The target is the bacterial 3-hydroxyacyl-[acyl-carrier-protein] dehydratase FabZ.

Target sequence: MRFYLLDRVEEIQLNEWAKGIKCWSLSDDVFAEHFPGFPIVPGVLQIESMAQLMGILIEHSYKLSYPDAGKAYPLLSIVQKAKFREPIIPGDQCIVTAKLTSLDIMRATGTAEMHVEGKLKAQSDLSFTIMDGNQIPHNPFIQQRDEYYMALNVKNSIKNR

Starting nanobody, numbered sequentially along the chain: QVQLVESGGGSVQAGGSLRLSCVASGDISDIDFMGWFRQAPGKEREGVAALFRSSGRTYYADSVKGRFTVSLDNAKNTVYLQMNSLKPEDTALYYCAADTLDGLLLHGFEGLRYWGQGTQVTVSA

This is the structural model for those sequences.
Amino acid sequence: MRFYLLDRVEEIQLNEWAKGIKCWSLSDDVFAEHFPGFPIVPGVLQIESMAQLMGILIEHSYKLSYPDAGKAYPLLSIVQKAKFREPIIPGDQCIVTAKLTSLDIMRATGTAEMHVEGKLKAQSDLSFTIMDGNQIPHNPFIQQRDEYYMALNVKNSIKNR
Amino acid sequence: QVQLVESGGGSVQAGGSLRLSCVASGDISDIDFMGWFRQAPGKEREGVAALFRSSGRTYYADSVKGRFTVSLDNAKNTVYLQMNSLKPEDTALYYCAADTLDGLLLHGFEGLRYWGQGTQVTVSA
């Protein structure tokens, strides 16, 4: 299926932090296998949700910091640390937050969290390799990603550019 | 490490009750997921009931909801499975399994590190 692990991007403070929302539904195919009778969000999907928000934060911060570089494609390279404190289940509204720790032309690092009803459920320390989009030839996934960002309202969520 | 020892299995007629126990020992401070699984002959192992120590939440397979209850005695480090209104379809080898929440959420049921040896439940018509 589509690998869209954010439902909204609420706010982006470039070079600092971002906030978004992710909700899983009981009808999502993953719960047929994870686990029958025990619908619990897999840790890898929680990490990927946090990584997608961080990637959005990095991409837009990169454009501000390196305006002469090509479009950035941040790729998750290392999960330095992941900790899950309580299960996340279908119907939970996850508040996803990302905080940028470092950014240079080749790499970025940051921390991310997921909260449900004010309680910390998951946290991760993430490292990204940044690829130059000018070196990526015709790619239909770039168009799908751009359509995804439009649905997330990313451009209108950026504060004080 | 962690050791899990099940007890309480046996034979019972349909409509009867059994209570399984799983005693956890060893380095259990980080254990969060504790669950019961079963495997009937010729079938794949399936989750039956589980609880999470961090949240207090419990979960049940649809086939056992309303009939089975999982509970935890923290003082004894013992997880119980109270099985009421037993049916012949409940006949299986029942396993206790456990892991940290990180282990469960990253590796799934197949990657759970700690398993008991199992206790047989047989329900006759």

Nothing here is measured in a lab: every structure and every outcome is a computed prediction.

We begin with Y59F/L104V/F109I. The binder's Tyr59, in CDR2, rests on target Phe38 and Ile40. In CDR3, Leu104 touches target Phe35, and Phe109 touches both Phe35 and Phe38. Note on this variant: predicted binding goes down. Phe59 adds target Pro87 and Ile89, and Val104 gains a backbone hydrogen bond to target His34, but Ile109 loses Phe38. The binder's Asp102 also gives up its salt bridge to target Lys83 and its packing there and on Phe84. The losses may outweigh the gains, though no single mutation can be blamed. The starting design remains the incumbent, our best so far.

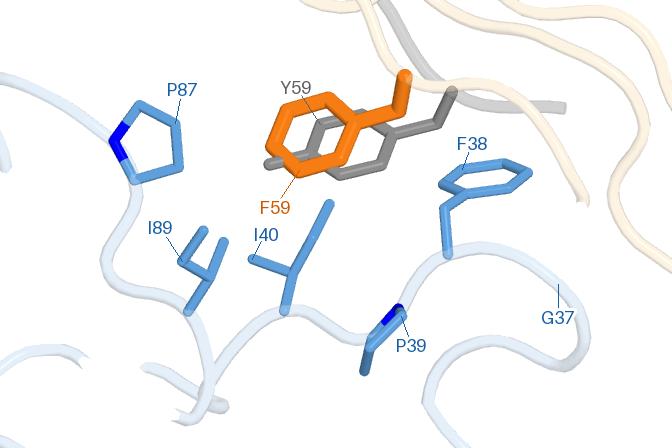
Y59F near target Phe38, Ile40, Pro87 and Ile89, with the old side chain gray, the new one orange and target residues blue. Each close-up shows one of several predicted models, with close polar atoms joined by dashes; the description keeps to bonds found in a majority of the models.

The binder's Leu106, in CDR3, lies against target Gly43, in a helix, and Phe84, in a strand. Here is the binder carrying L106S, which falls far short of the incumbent in predicted binding. No reliable bound arrangement emerges. Glycine has no side chain, so leucine probably fills the space beside it while covering the phenylalanine ring, a job that small, polar serine cannot do.

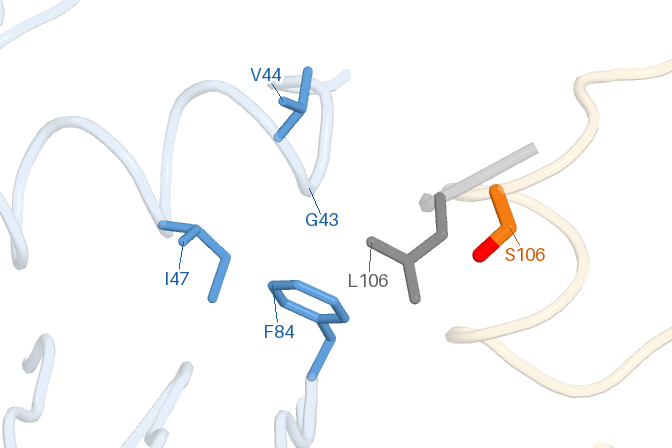
L106S near target Gly43, Val44, Ile47 and Phe84.

Besides Leu106, the next variant changes the binder's Ser54, which hydrogen-bonds from CDR2 to the backbone of target Arg85, and Leu101, which stretches from CDR3 along target Phe84, Arg85, Glu86 and Pro87. If we introduce S54A/L101D/L106S, we see much looser predicted binding, with no dependable placement on the target. Alanine cannot make the side-chain hydrogen bond, and aspartate puts charge where leucine was. But L106S is already very damaging alone, so we learn little about the other two.

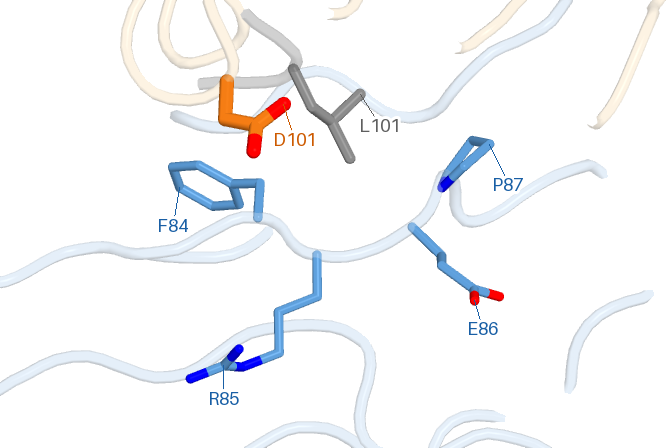
L101D near target Phe84, Arg85, Glu86 and Pro87.

F109Y adds a hydroxyl to the binder ring that meets target Phe35 and Phe38. So, this variant versus the incumbent: the variant is predicted to bind more weakly. Tyr109 touches the same residues, so the contacts do not explain the drop. Perhaps the hydroxyl sheds water without finding a partner on this aromatic patch.

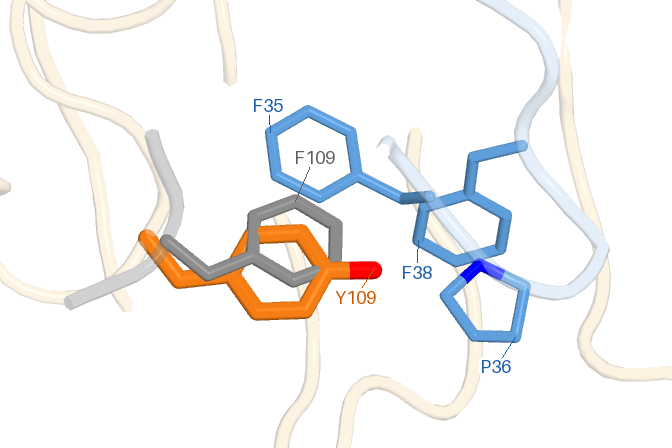
F109Y near target Phe35, Pro36 and Phe38.

Let's talk about L101R/D102V/G108I, all in CDR3. Leu101 covers the target from Phe84 to Pro87, and Gly108 only grazes target Phe35. Asp102 lies against target Lys83 and Phe84, forming a salt bridge with the first and a hydrogen bond to the backbone of the second. The combination badly hurts predicted binding, and the complex cannot be modelled with confidence. Valine cannot form the salt bridge, arginine brings charge to a packing position, and isoleucine restricts the loop more than glycine does. Any of these could be responsible.

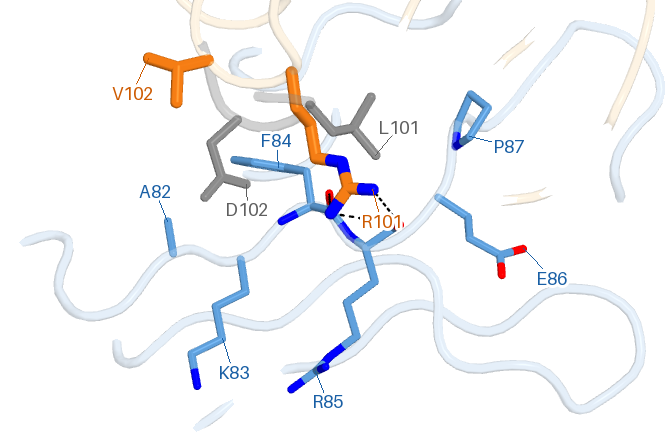
L101R and D102V near target Lys83, Phe84, Arg85, Glu86 and Pro87.

Now take L101D alone, replacing the binder leucine that runs along target Phe84 to Pro87. Note on L101D: predicted binding goes down sharply. Again there is no trustworthy bound structure. Although this stretch of the target includes charged residues, it seems to want nonpolar packing. Aspartate is shorter, costly to take out of water, and may be repelled by target Glu86.

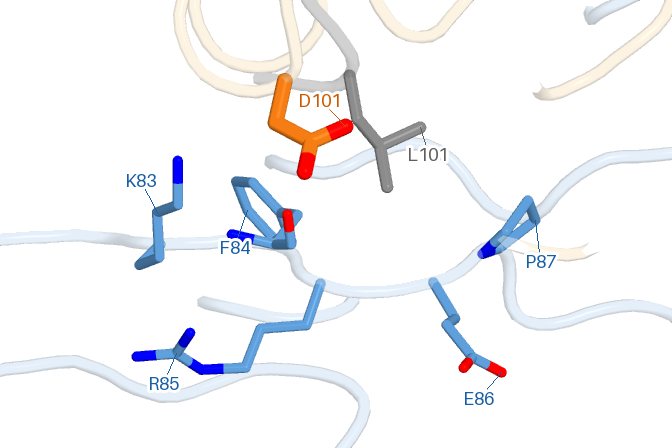
L101D, laid onto the earlier design's pose, near target Lys83, Phe84, Arg85, Glu86 and Pro87.

The binder's Ser54 bonds to the backbone of target Arg85, Ser55 brushes target Glu86 and Pro87, and Leu106 sits on target Gly43 and Phe84. The binder carrying S54R/S55N/L106S greatly underperforms the incumbent in predicted binding and finds no convincing position on the target. Losing Leu106 is enough to account for this, so the two CDR2 mutations cannot be judged.

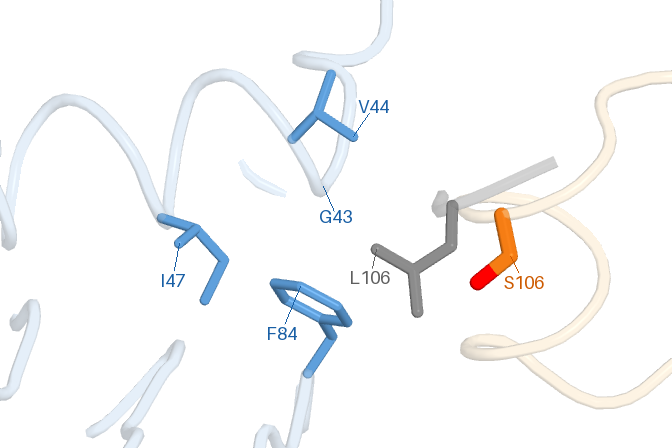
L106S near target Gly43, Val44, Ile47 and Phe84.

Return to the binder's Phe109, against target Phe35 and Phe38. If we introduce F109W, what we see is tighter predicted binding. Trp109 keeps both phenylalanines and also reaches target Pro36. The broader ring system probably covers more of this nonpolar loop, whereas tyrosine offers only an extra hydroxyl. This variant becomes the incumbent.

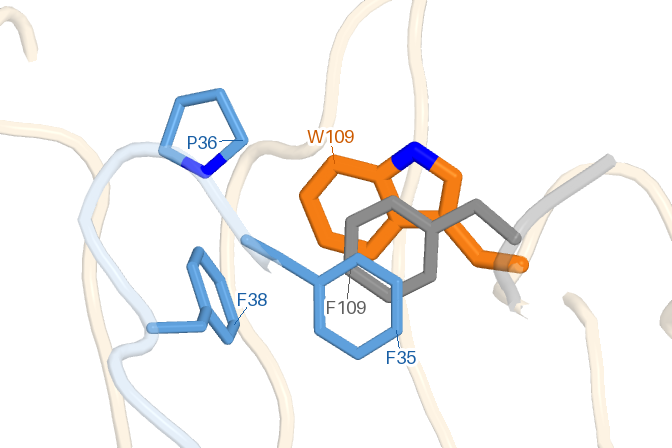
F109W near target Phe35, Pro36 and Phe38.

L101I swaps the binder leucine spanning target Phe84 to Pro87 for its isomer. So, L101I versus the incumbent: the variant is expected to bind less well. Ile101 retains only Phe84. Isoleucine branches closer to the backbone, which likely keeps it from lying along the rest of the segment. Being hydrophobic appears insufficient here without the matching shape.

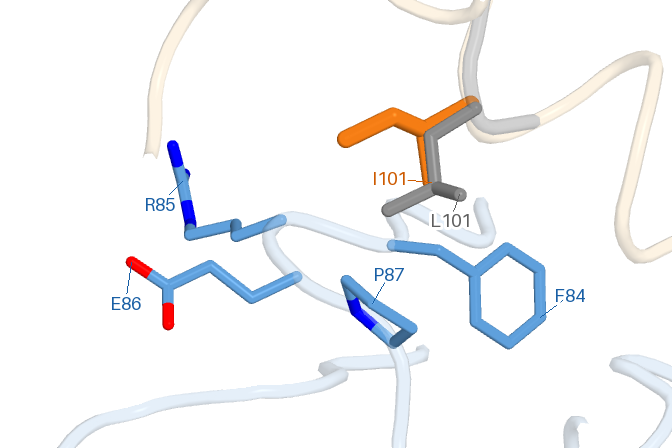
L101I near target Phe84, Arg85, Glu86 and Pro87.

Let's talk about Y59H. In the incumbent, the binder's Tyr59 rests on target Phe38 and Pro39. The mutation hurts predicted binding a great deal. His59 holds on to Phe38 but loses Pro39. Its smaller, more polar ring is probably a poor cover for this hydrophobic surface.

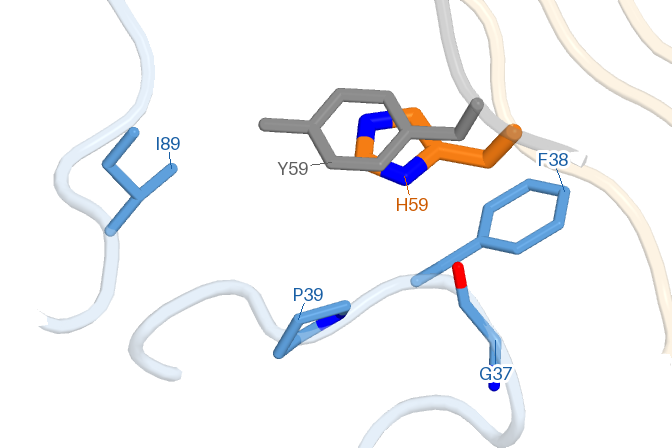
Y59H near target Gly37, Phe38, Pro39 and Ile89.

F52M replaces a CDR2 ring that touches target Ile40 and Pro87. Note on F52M: predicted binding falls. Met52 leaves both partners and touches target Phe38 instead. Its binder neighbors change too: Ala50 loses Phe38, while Arg57 picks up target Ile89 and Tyr59 picks up target Gly37. A rigid ring may bridge Ile40 and Pro87 in a way that flexible methionine does not.

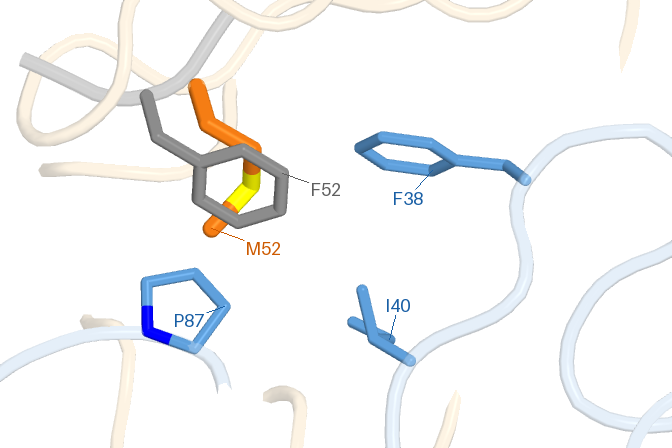
F52M near target Phe38, Ile40 and Pro87.

Come back to the binder's Tyr59, on target Phe38 and Pro39. Here is the binder carrying Y59F as its only new mutation, and it outperforms the incumbent in predicted binding. Phe59 keeps both contacts and adds target Ile40 and Ile89. Elsewhere, binder Ser55 settles against target Glu86, and Leu101 loses target Pro87. Without the hydroxyl, the ring presumably fits more easily among nonpolar side chains. This suggests that the first variant suffered from its CDR3 mutations, although the background now differs. Y59F joins F109W in the incumbent.

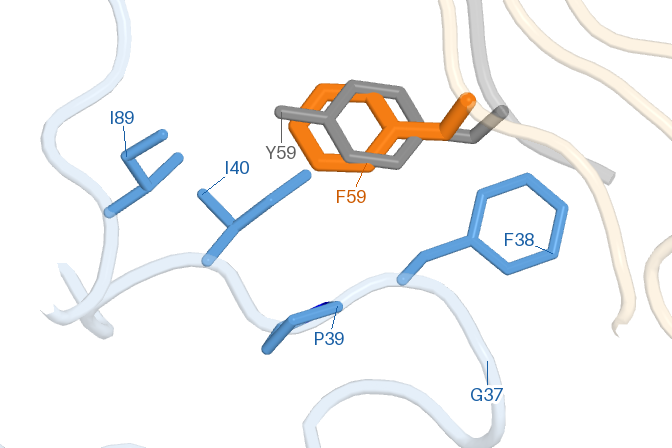
Y59F near target Phe38, Pro39, Ile40 and Ile89.

The binder's Arg57, in CDR2, now touches target Ile89. In CDR3, Gly103 has no lasting contact with the target, and Trp109 lies on target Phe35 and Phe38. If we introduce R57L/G103E/W109F, we see stronger predicted binding. Leu57 touches target Pro87 as well as Ile89, Phe109 keeps the tryptophan's partners, and Glu103 makes no steady contact. Binder Leu101 also regains Pro87. Leucine plausibly suits that nonpolar pair better than arginine, but this variant cannot divide the credit. All three mutations pass into the incumbent, returning position 109 to its original residue.

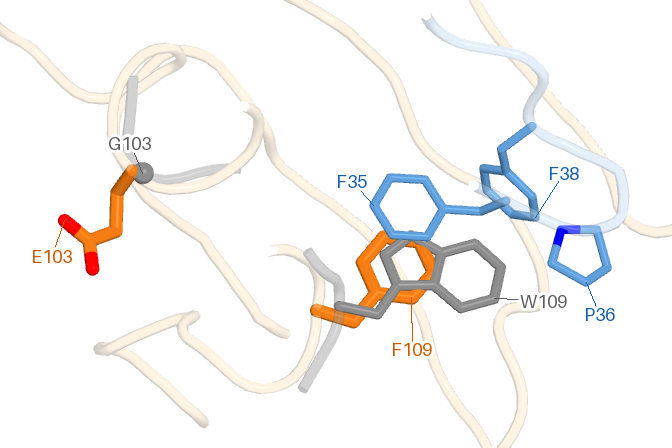
W109F and G103E, with target Phe35, Pro36 and Phe38.

L105K changes a CDR3 leucine that leans on target Phe84 and makes a backbone-to-backbone hydrogen bond with target Gly43. So, L105K versus the incumbent: the variant is predicted to bind far more weakly, and its placement is uncertain. Lysine has the same backbone atoms for that bond, so the side chain is the likely problem. Burying a charge beside Phe84 would be costly and could dislodge the loop.

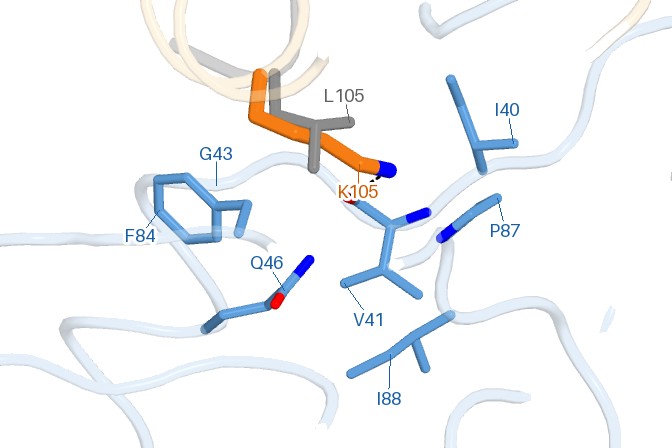
L105K near target Ile40, Val41, Gly43 and Phe84.

Let's talk about E103G, which restores glycine at a binder position with no stable target contact. It hurts predicted binding, which indicates that Glu103 contributes to the incumbent. Gly103 makes no steady contact either, so the contacts offer no explanation. Glutamate might limit the flexibility of CDR3 or act through longer-range electrostatics.

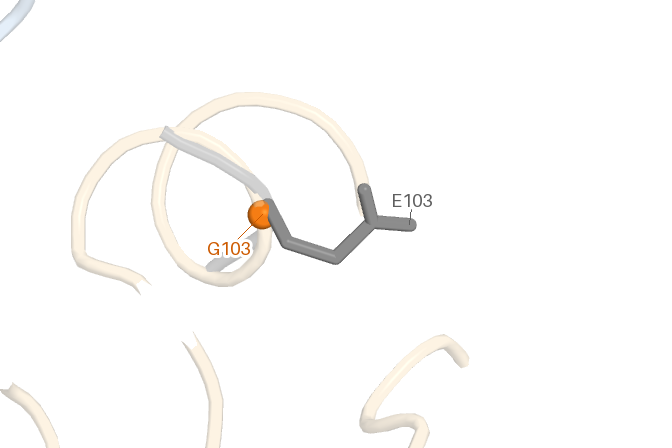
E103G, with no target residue close enough to be drawn.

The binder's Phe59 lies across target Phe38, Pro39 and Ile40. Note on F59I: predicted binding drops steeply. Ile59 keeps Phe38 and Ile40 but loses Pro39, as histidine did. The site seems to need a broad, flat, nonpolar ring, which a branched aliphatic side chain cannot imitate.

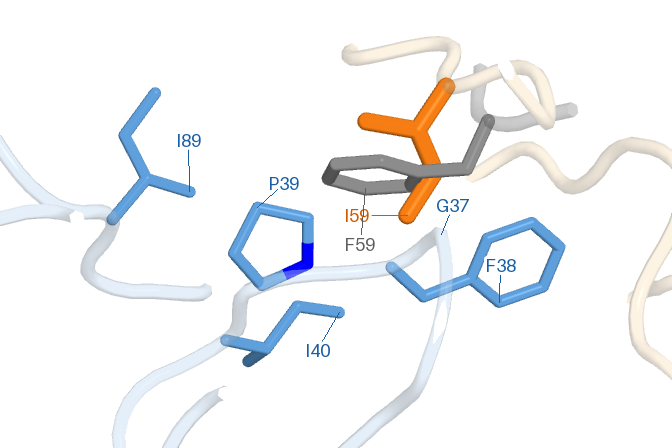
F59I near target Phe38, Pro39 and Ile40.

The incumbent therefore stands as the best design, differing from the start by R57L/Y59F/G103E. It is predicted to bind far better than the starting nanobody, with a confidently modelled interface.

Final sequence: QVQLVESGGGSVQAGGSLRLSCVASGDISDIDFMGWFRQAPGKEREGVAALFRSSGLTFYADSVKGRFTVSLDNAKNTVYLQMNSLKPEDTALYYCAADTLDELLLHGFEGLRYWGQGTQVTVSA

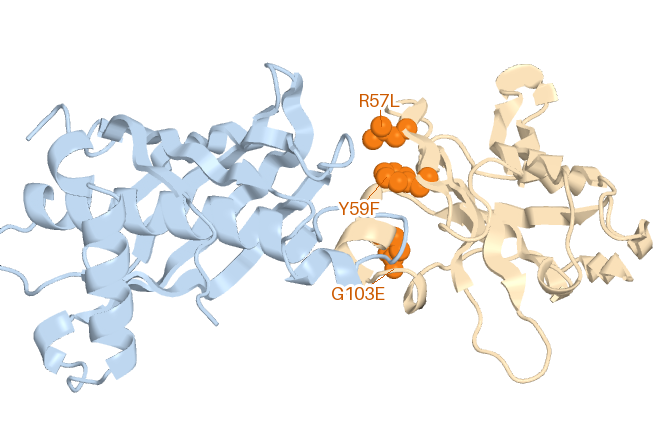
The whole final complex, with the target pale blue, the binder pale orange and the side chains changed by R57L/Y59F/G103E as orange spheres.

What the predictions favor against FabZ is closely fitted, mostly nonpolar packing. In CDR3, they favor leucines at 101, 105 and 106, gathered around target Phe84, with Leu101 extending to Pro87 and the other two meeting Gly43. The target loop from Phe35 to Ile40 favors aromatic partners: phenylalanine at binder positions 52 and 59, and phenylalanine or tryptophan at 109. Tryptophan wins the single-mutation comparison there, though the best design has phenylalanine. Leu57 extends the packing over target Pro87 and Ile89, but its benefit is never isolated.

The best design also keeps Asp102 paired with target Lys83 and Ser54 bonded to the backbone of target Arg85, neither of which is tested alone. Glutamate is favored over glycine at binder position 103 despite making no steady contact. The predictions argue against charged or small polar residues in place of the leucines at 101, 105 and 106, against isoleucine at 101, against tyrosine's hydroxyl at 59 or 109, and against trading the phenylalanines of CDR2 for smaller or more flexible side chains.